# Nanobody variants against limonene-1,2-epoxide hydrolase

The target is limonene-1,2-epoxide hydrolase from Mycobacteriaceae.

Target sequence: MTDDAPDPPLPIATDHTAIVQKFLFAMAEQDFDTIESLAAPDLVWQNVGLPTLRGRSRIMKLLRRGEGKFGFLVKFHRIAADERSREERSGTDERSREGQTGTGSTVLTERTDALIFGPLRLQFWVCGTFEINDAGQITLWRDYFDFFDAMVKAPLRAVAGLAVPSLRPTF

Starting nanobody, numbered sequentially along the chain: EVQLVESGGGLVQPGRSLTLSCAASGSDIDILSLGWYRQAPGKQRELVAAILNVEIAYADSVKGRFTISRDNAKNSIYLQMNSLRPEDTALYYCARLRPSKFGVDYWGQGTQVTVSS

The two are predicted to dock like this:
């Protein structure tokens, strides 16, 4: 069965950055099955300054409750993975891995995120840290955003865009 | 399964306008990311315009001439094509895009647009 078509391109990006992109794009698409498949059972979701949420089941329950209540969009400005984790797996330099125990990799992002509530578009800067285990699943989703930007400037821009459409924030 | 049905294609003279329509239907309708692609004879299919959730993207060759829009009540998108040129001649496809899959997961049958004197 699986031999009837050309091999699909390997889903592996050249690094773990593709896992993070798929995760956040699936969030925007409200593809919760894909989100859940990319999340480790022990997923930790942090929005710095707010309470931490722990556990894939609990986080997915919260995300599914949000279905249809608001939209999410993301624009990546920068994304980078920890190259040392990938090099250590190759083992090409044989530096006697006496103190090394591969546990995964870290992906750093700089983004603009938008939350859509009906006609309102709340758009703000986000930096995020993701940890990915050896199974290619996300164990940490930590977002940093400036509270003044997110809670003051973004709502003001969103409201201004209702009154004057040319002021509506866009990417 | 999603079905996409295009309409509005035809033969027009250069400099004239056409509007293409695409109606989406099916049991799992998600029109957050829909777009238009085109394929000229002997060429690869290329993006023309897309709505990615609420963002709109255009190919450079059509910016300022083509406008994509969406009617959520009708589960439809439209492509207003102004100032048509012979090089716009192609089979135009509606597509449902899945950025999380880096691709398109559903295609329409296509509607022919021919721009000729």
């Amino acid at each position: 069965m699986t031999d009837d078509a050309p091999d699909p391109p390997l889903p592996i990006a050249t690094d773990h950055t593709a896992i993070v992109q798929k995760f956040l794009f699936a969030m925007a698409e409200q593809d919760f099955d894909t989100i859940e498949s990319l999340a480790a059972p022990d997923l930790v979701w942090q929005n710095v300054g707010l309470p931490t949420l722990r556990g894939r089941s609990r986080i997915m329950k919260l995300l599914r409750r949000g279905e249809g209540k608001f939209g999410f969009l993301v624009k990546f400005h920068r994304i980078a993975a920890d190259e040392r984790s990938r090099e250590e797996r190759s083992g090409t330099d044989e530096r006697s891995r006496e103190g090394q125990t591969g546990t995964g990799s870290t992906v750093l992002t700089e983004r603009t995120d938008a939350l859509i509530f009906g006609p309102l578009r709340l758009q703000f800067w986000v930096c995020g840290t993701f940890e990915i285990n050896d199974a290619g699943q996300i164990t940490l989703w930590r977002d940093y955003f400036d509270f003044f930007d997110a809670m003051v400037k973004a709502p003001l821009r969103a409201v201004a865009g209702l009154a004057v459409p040319s002021l509506r924030p866009t990417f | 399964e999603v079905q996409l049905v295009e309409s509005g294609g035809g033969l027009v003279q250069p400099g004239r306008s056409l509007t293409l329509s695409c109606a989406a239907s099916g049991s799992d309708i998600d029109i957050l990311s829909l777009g238009w692609y085109r394929q000229a004879p002997g060429k690869q299919r290329e993006l023309v315009a897309a709505i990615l959730n609420v963002e709109i993207a255009y190919a450079d060759s059509v910016k300022g001439r083509f406008t994509i829009s969406r009617d959520n009540a009708k589960n439809s998108i439209y492509l207003q094509m102004n100032s048509l040129r012979p090089e716009d001649t192609a089979l135009y496809y509606c597509a449902r895009l899945r950025p999380s899959k880096f691709g398109v997961d559903y295609w329409g049958q296509g509607t022919q647009v021919t721009v000729s004197s």

All structures and binding outcomes here are predictions drawn from modelled interfaces, not measurements.

## CDR2 and the CDR3 tip

The variant V54->D/S100->D/F102->Q ranks worse than the starting design, which remains the parent, the best design so far. In the parent, binder V54 rests on target L73, binder F102 on target A18 and K22, and binder S100 hydrogen-bonds to target E29. The variant has no reliable pose. Lost hydrophobic packing and a carboxylate beside target E29 are both plausible costs.

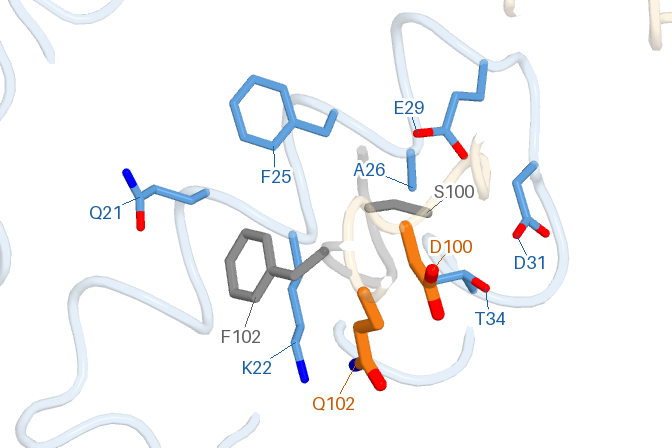
S100->D/F102->Q overlaid on the parent's pose near target K22, F25 and E29, with old side chains gray, new ones orange and target residues blue. These views use one predicted model apiece and draw its polar contacts as dashes; the text follows the consensus of the predictions, so the two can differ.

Predicted affinity is also lower for L52->V/S100->Q. Binder L52 has no steady target contact, whereas binder S100 fits against target F25 and A26. Glutamine may be too long for that space, though the model cannot place this variant confidently.

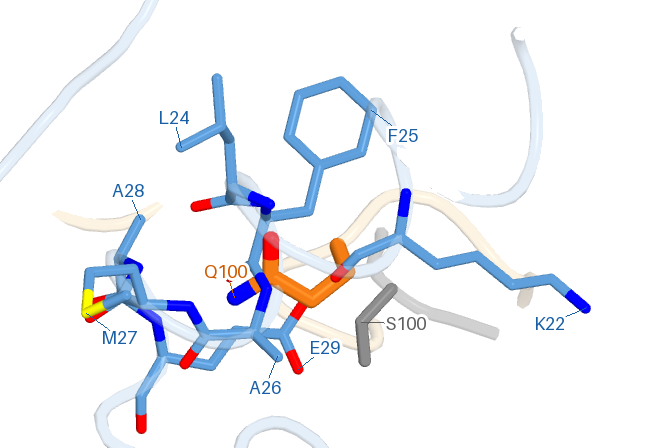
S100->Q overlaid on the parent's pose, beside target F25, A26 and E29.

The single swap F102->D ranks better and becomes the parent. Where the ring packed against target A18 and K22, the aspartate forms a salt bridge with that lysine. The pose also shifts: binder N53 meets target F25, while binder S100 leaves that ring and gains packing and a hydrogen bond with target D31. The benefit could come from the charge pair, the new seating or both.

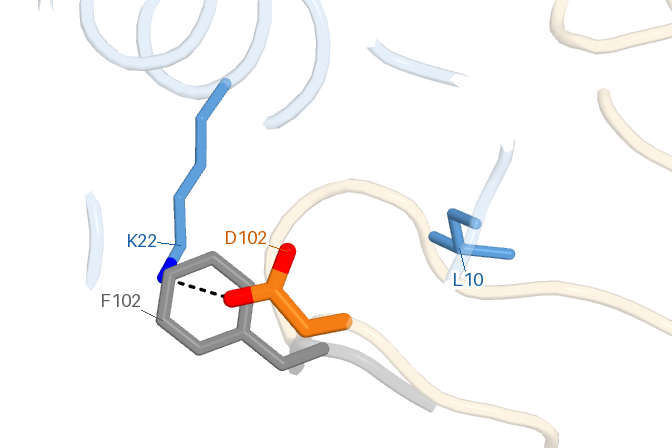
F102->D near target L10 and K22, with the old binder overlaid on the new pose.

K101->R is predicted to weaken binding greatly. Binder K101 forms a salt bridge with target D31, and arginine yields no dependable pose despite keeping the charge. This suggests that the site needs the reach or compact head of lysine.

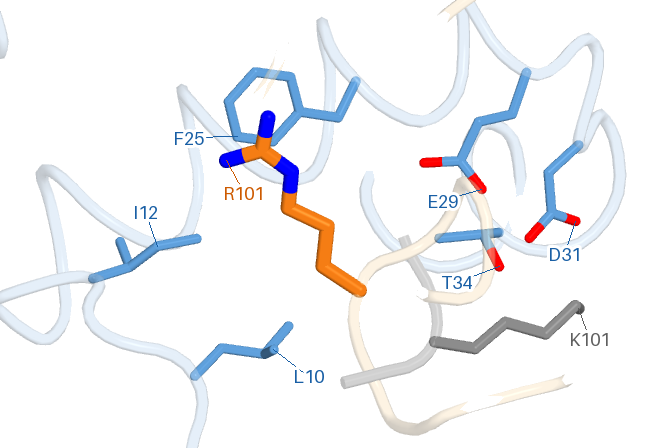
K101->R overlaid on the parent's pose, near target E29, D31 and T34.

## The flanks and center of the interface

E55->F/V104->K ranks far worse. In the parent, binder E55 hydrogen-bonds to the backbone of target F76, and binder V104 makes no lasting contact. A phenylalanine side chain cannot form that bond, but without a settled pose neither swap can be singled out.

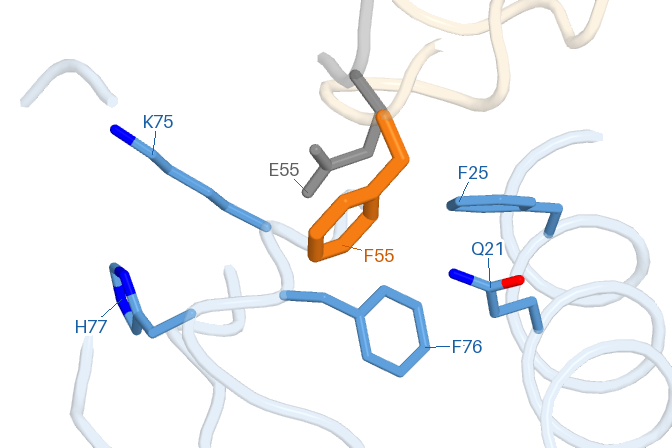
E55->F beside target K75, F76 and H77.

With L97->F, predicted affinity is much lower. Binder L97 only grazes target L10, and the variant cannot be placed reliably, so the contacts do not explain the loss. The leucine may help to shape CDR3.

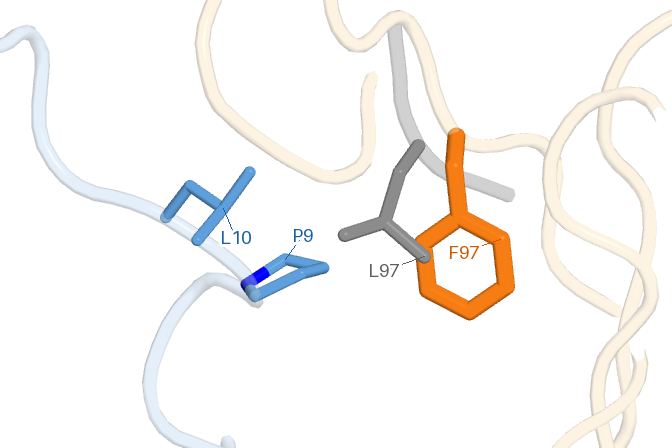
L97->F beside target P9 and L10.

S100->E ranks far worse as well. Binder S100 nestles against target A26 and D31 and hydrogen-bonds to target E29 and D31. Glutamate, which gives no credible pose, would bring a longer, negative side chain between two acids, probably causing both crowding and repulsion.

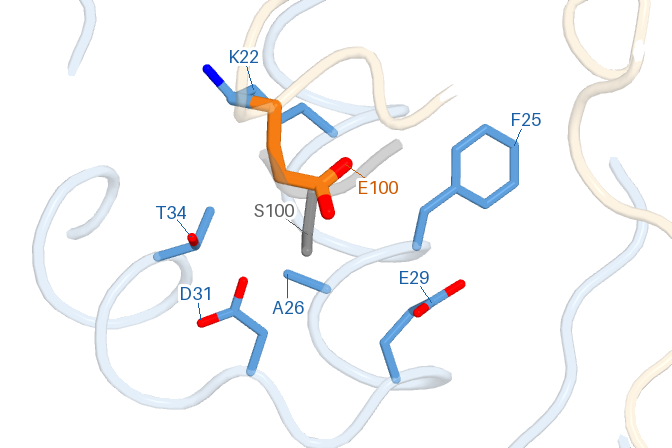
S100->E among target A26, E29 and D31.

The pair V54->F/D102->G is predicted to weaken binding sharply. In the parent, binder V54 lies against target K75 and F171, and binder D102 pairs with target K22. The variant's placement is uncertain. The ring may be too bulky and glycine cannot keep the salt bridge, but these effects are not separated here.

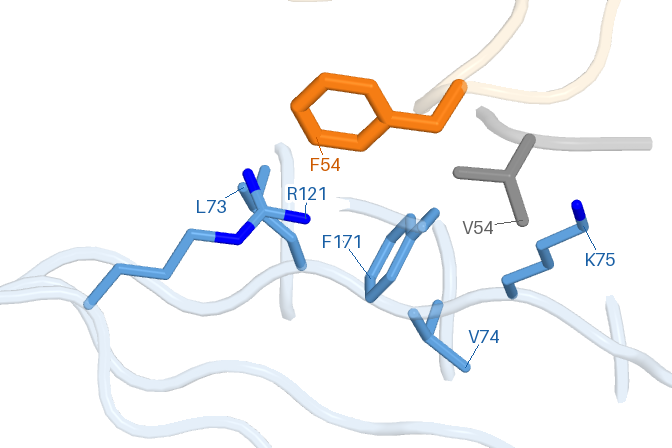
V54->F near target L73, K75 and F171.

In CDR1, L32->K ranks worse. Binder L32 sits on target A28 and L73, and no clear pose emerges with lysine. Placing a charge on this nonpolar patch is a likely penalty.

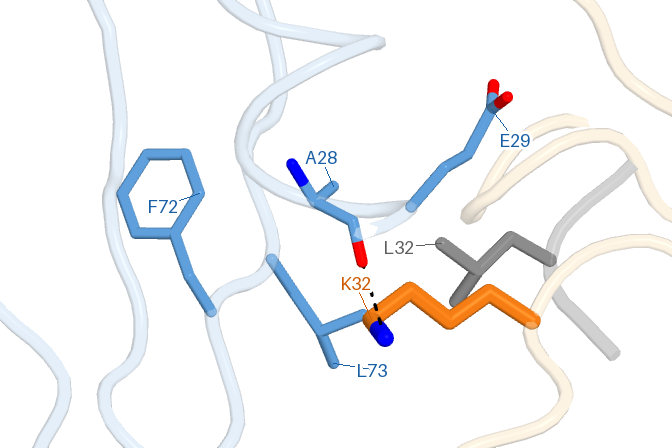
L32->K near target A28, E29 and L73.

## CDR3 along the target helix

Predicted affinity is far lower for L97->K/P99->T/D102->E. In the parent, binder L97 brushes target L10, binder P99 rests on target F25, and binder D102 bridges to target K22. The variant has no trustworthy pose. Altered loop geometry could be responsible, with any of the three swaps contributing.

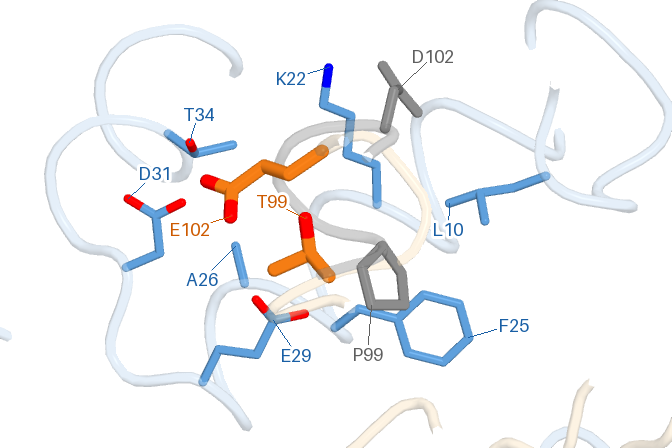
P99->T/D102->E overlaid on the parent's pose, near target K22, F25 and E29.

R98->K/S100->R also ranks far worse. Binder R98 packs and forms a salt bridge with target E29, which binder S100 also hydrogen-bonds. Although the added positive charge might seem to suit this acidic patch, the model finds no convincing arrangement. Together with the earlier swaps at binder position 100, this points to a size limit there, though the lysine may share the cost.

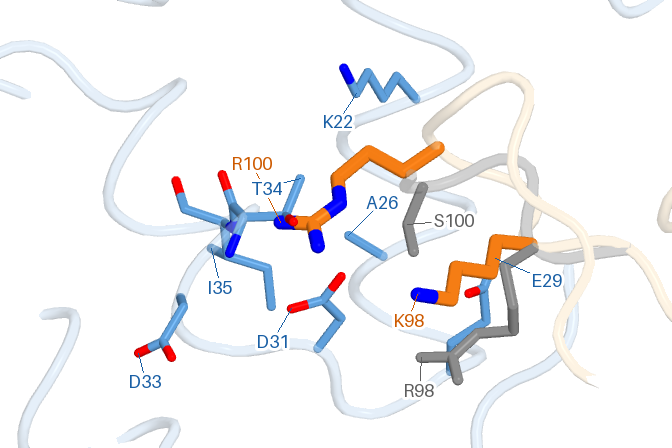
R98->K/S100->R overlaid on the parent's pose, near target A26, E29 and D31.

R98->V/P99->L/K101->S is predicted to weaken binding. It removes the side chains that form salt bridges with target E29 and D31 and changes the one on target F25, leaving the pose unresolved. The missing positive charges are a reasonable explanation, but no swap is isolated.

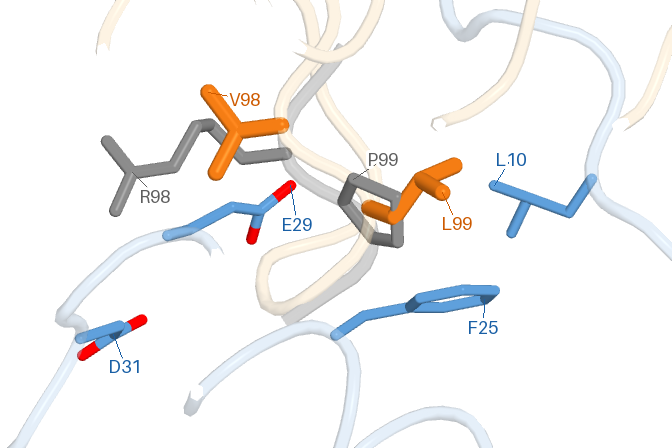
R98->V/P99->L near target F25, E29 and D31.

On its own, L97->K ranks worse. No firm pose results, and the leucine's faint contact with target L10 again explains little. Both an aromatic and a charged replacement lose ground, which is consistent with a structural role for binder L97.

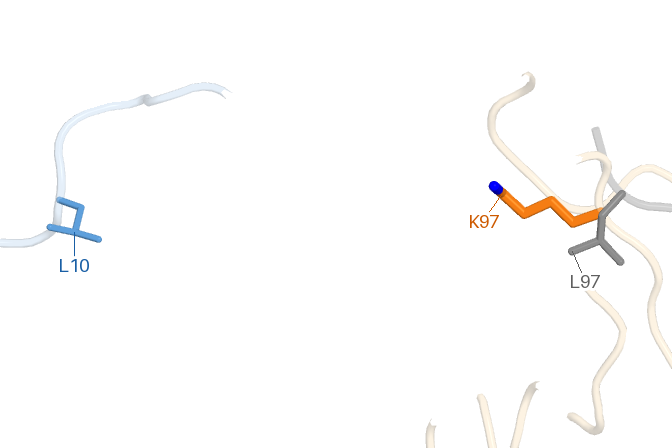
L97->K beside target L10.

## The patch around target F25

Predicted affinity is much higher for N53->L/E55->N/P99->L, which becomes the parent. Binder N53 touched target F25 and hydrogen-bonded to the backbone of target V74; the leucine instead packs against target F25 and A28. Binder N55 gives up the glutamate's bond to the backbone of target F76 and only skims target K75. Binder L99 keeps the proline's contact with target F25 and adds a backbone hydrogen bond to target E29.

The pose shifts, bringing binder I29 against target E29 and Q30. Binder R98 trades its salt bridge with target E29 for a hydrogen bond to that residue's backbone. Better hydrophobic cover of target F25 plausibly outweighs the lost polar contacts, and leucine offers a backbone NH that proline lacks. The credit nevertheless belongs to the three swaps together.

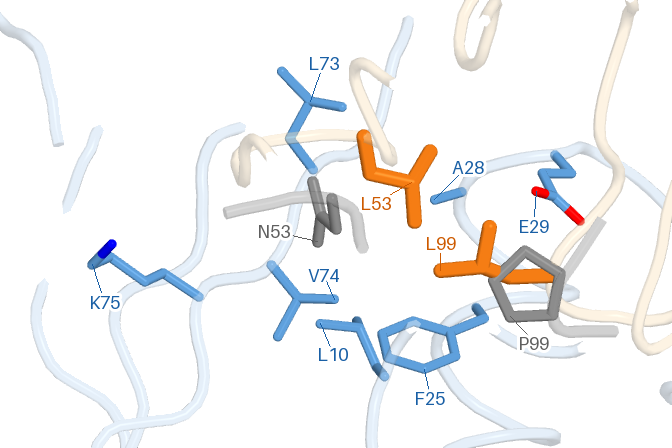
N53->L/P99->L near target F25, A28, E29 and V74.

## The CDR3 edge near target K22

D102->G/G103->K is predicted to strengthen binding and is carried forward. The salt bridge from binder D102 to target K22 disappears, as does the bond from binder R98 to the backbone of target E29. Neither new residue holds a steady target contact, so the contacts do not account for the gain. Moving the glycine may let the loop turn more comfortably.

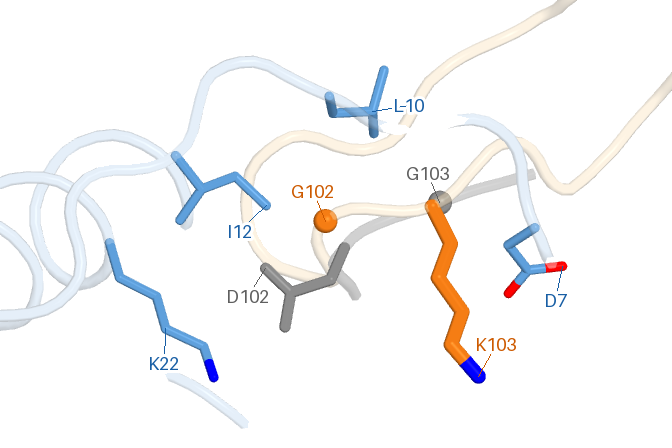
D102->G/G103->K near target D7, L10, I12 and K22.

The reverse swap G102->D, with binder K103 retained, ranks worse. The salt bridge to target K22 returns, binder L47 meets target P11, and binder N55 bonds to the backbone of target V74 and F76. However, binder V54 loses its packing with target L73, and binder R98 its packing with target E29. Glycine is thus preferred in this background, perhaps because that packing is worth more than the added contacts.

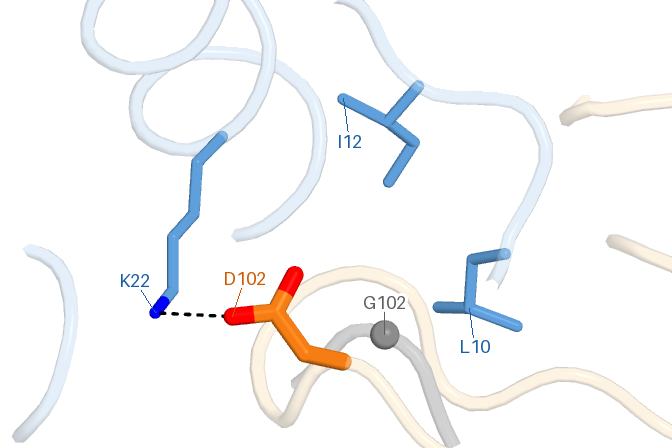
G102->D near target L10, I12 and K22.

## The whole interface

The best design overall carries N53->L/E55->N/P99->L/F102->G/G103->K. It ranks far better than the start, and its interface is predicted with confidence.

Final sequence: EVQLVESGGGLVQPGRSLTLSCAASGSDIDILSLGWYRQAPGKQRELVAAILLVNIAYADSVKGRFTISRDNAKNSIYLQMNSLRPEDTALYYCARLRLSKGKVDYWGQGTQVTVSS

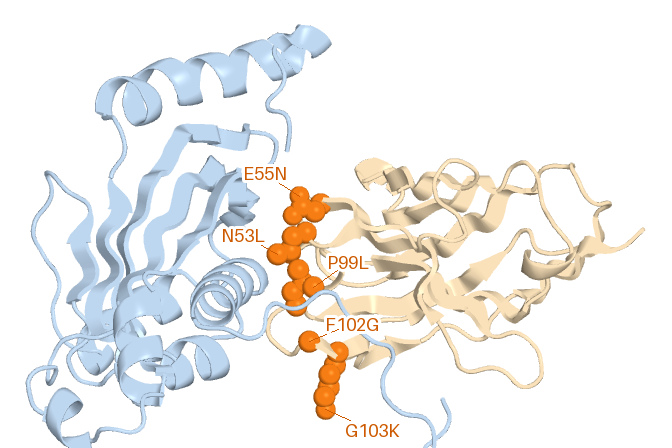
The final complex, with the target pale blue, the binder pale orange and side chains that differ from the start as orange spheres.

The predictions favor aliphatic side chains on the target's nonpolar surface: binder L53 and L99 on target F25, and binder V54 against target L73, K75 and F171. At the acidic patch they favor a small hydrogen-bonding residue, binder S100, between target E29 and D31, with binder K101 reaching target D31 and T34. Binder I29, L32 and R98 pack around target E29.

At binder position 102, aspartate ranks above phenylalanine, and glycine above aspartate when lysine follows it, so a salt bridge to target K22 appears dispensable. The predictions disfavor larger side chains at binder position 100, arginine at 101, lysine at 32, and phenylalanine or lysine in place of binder L97.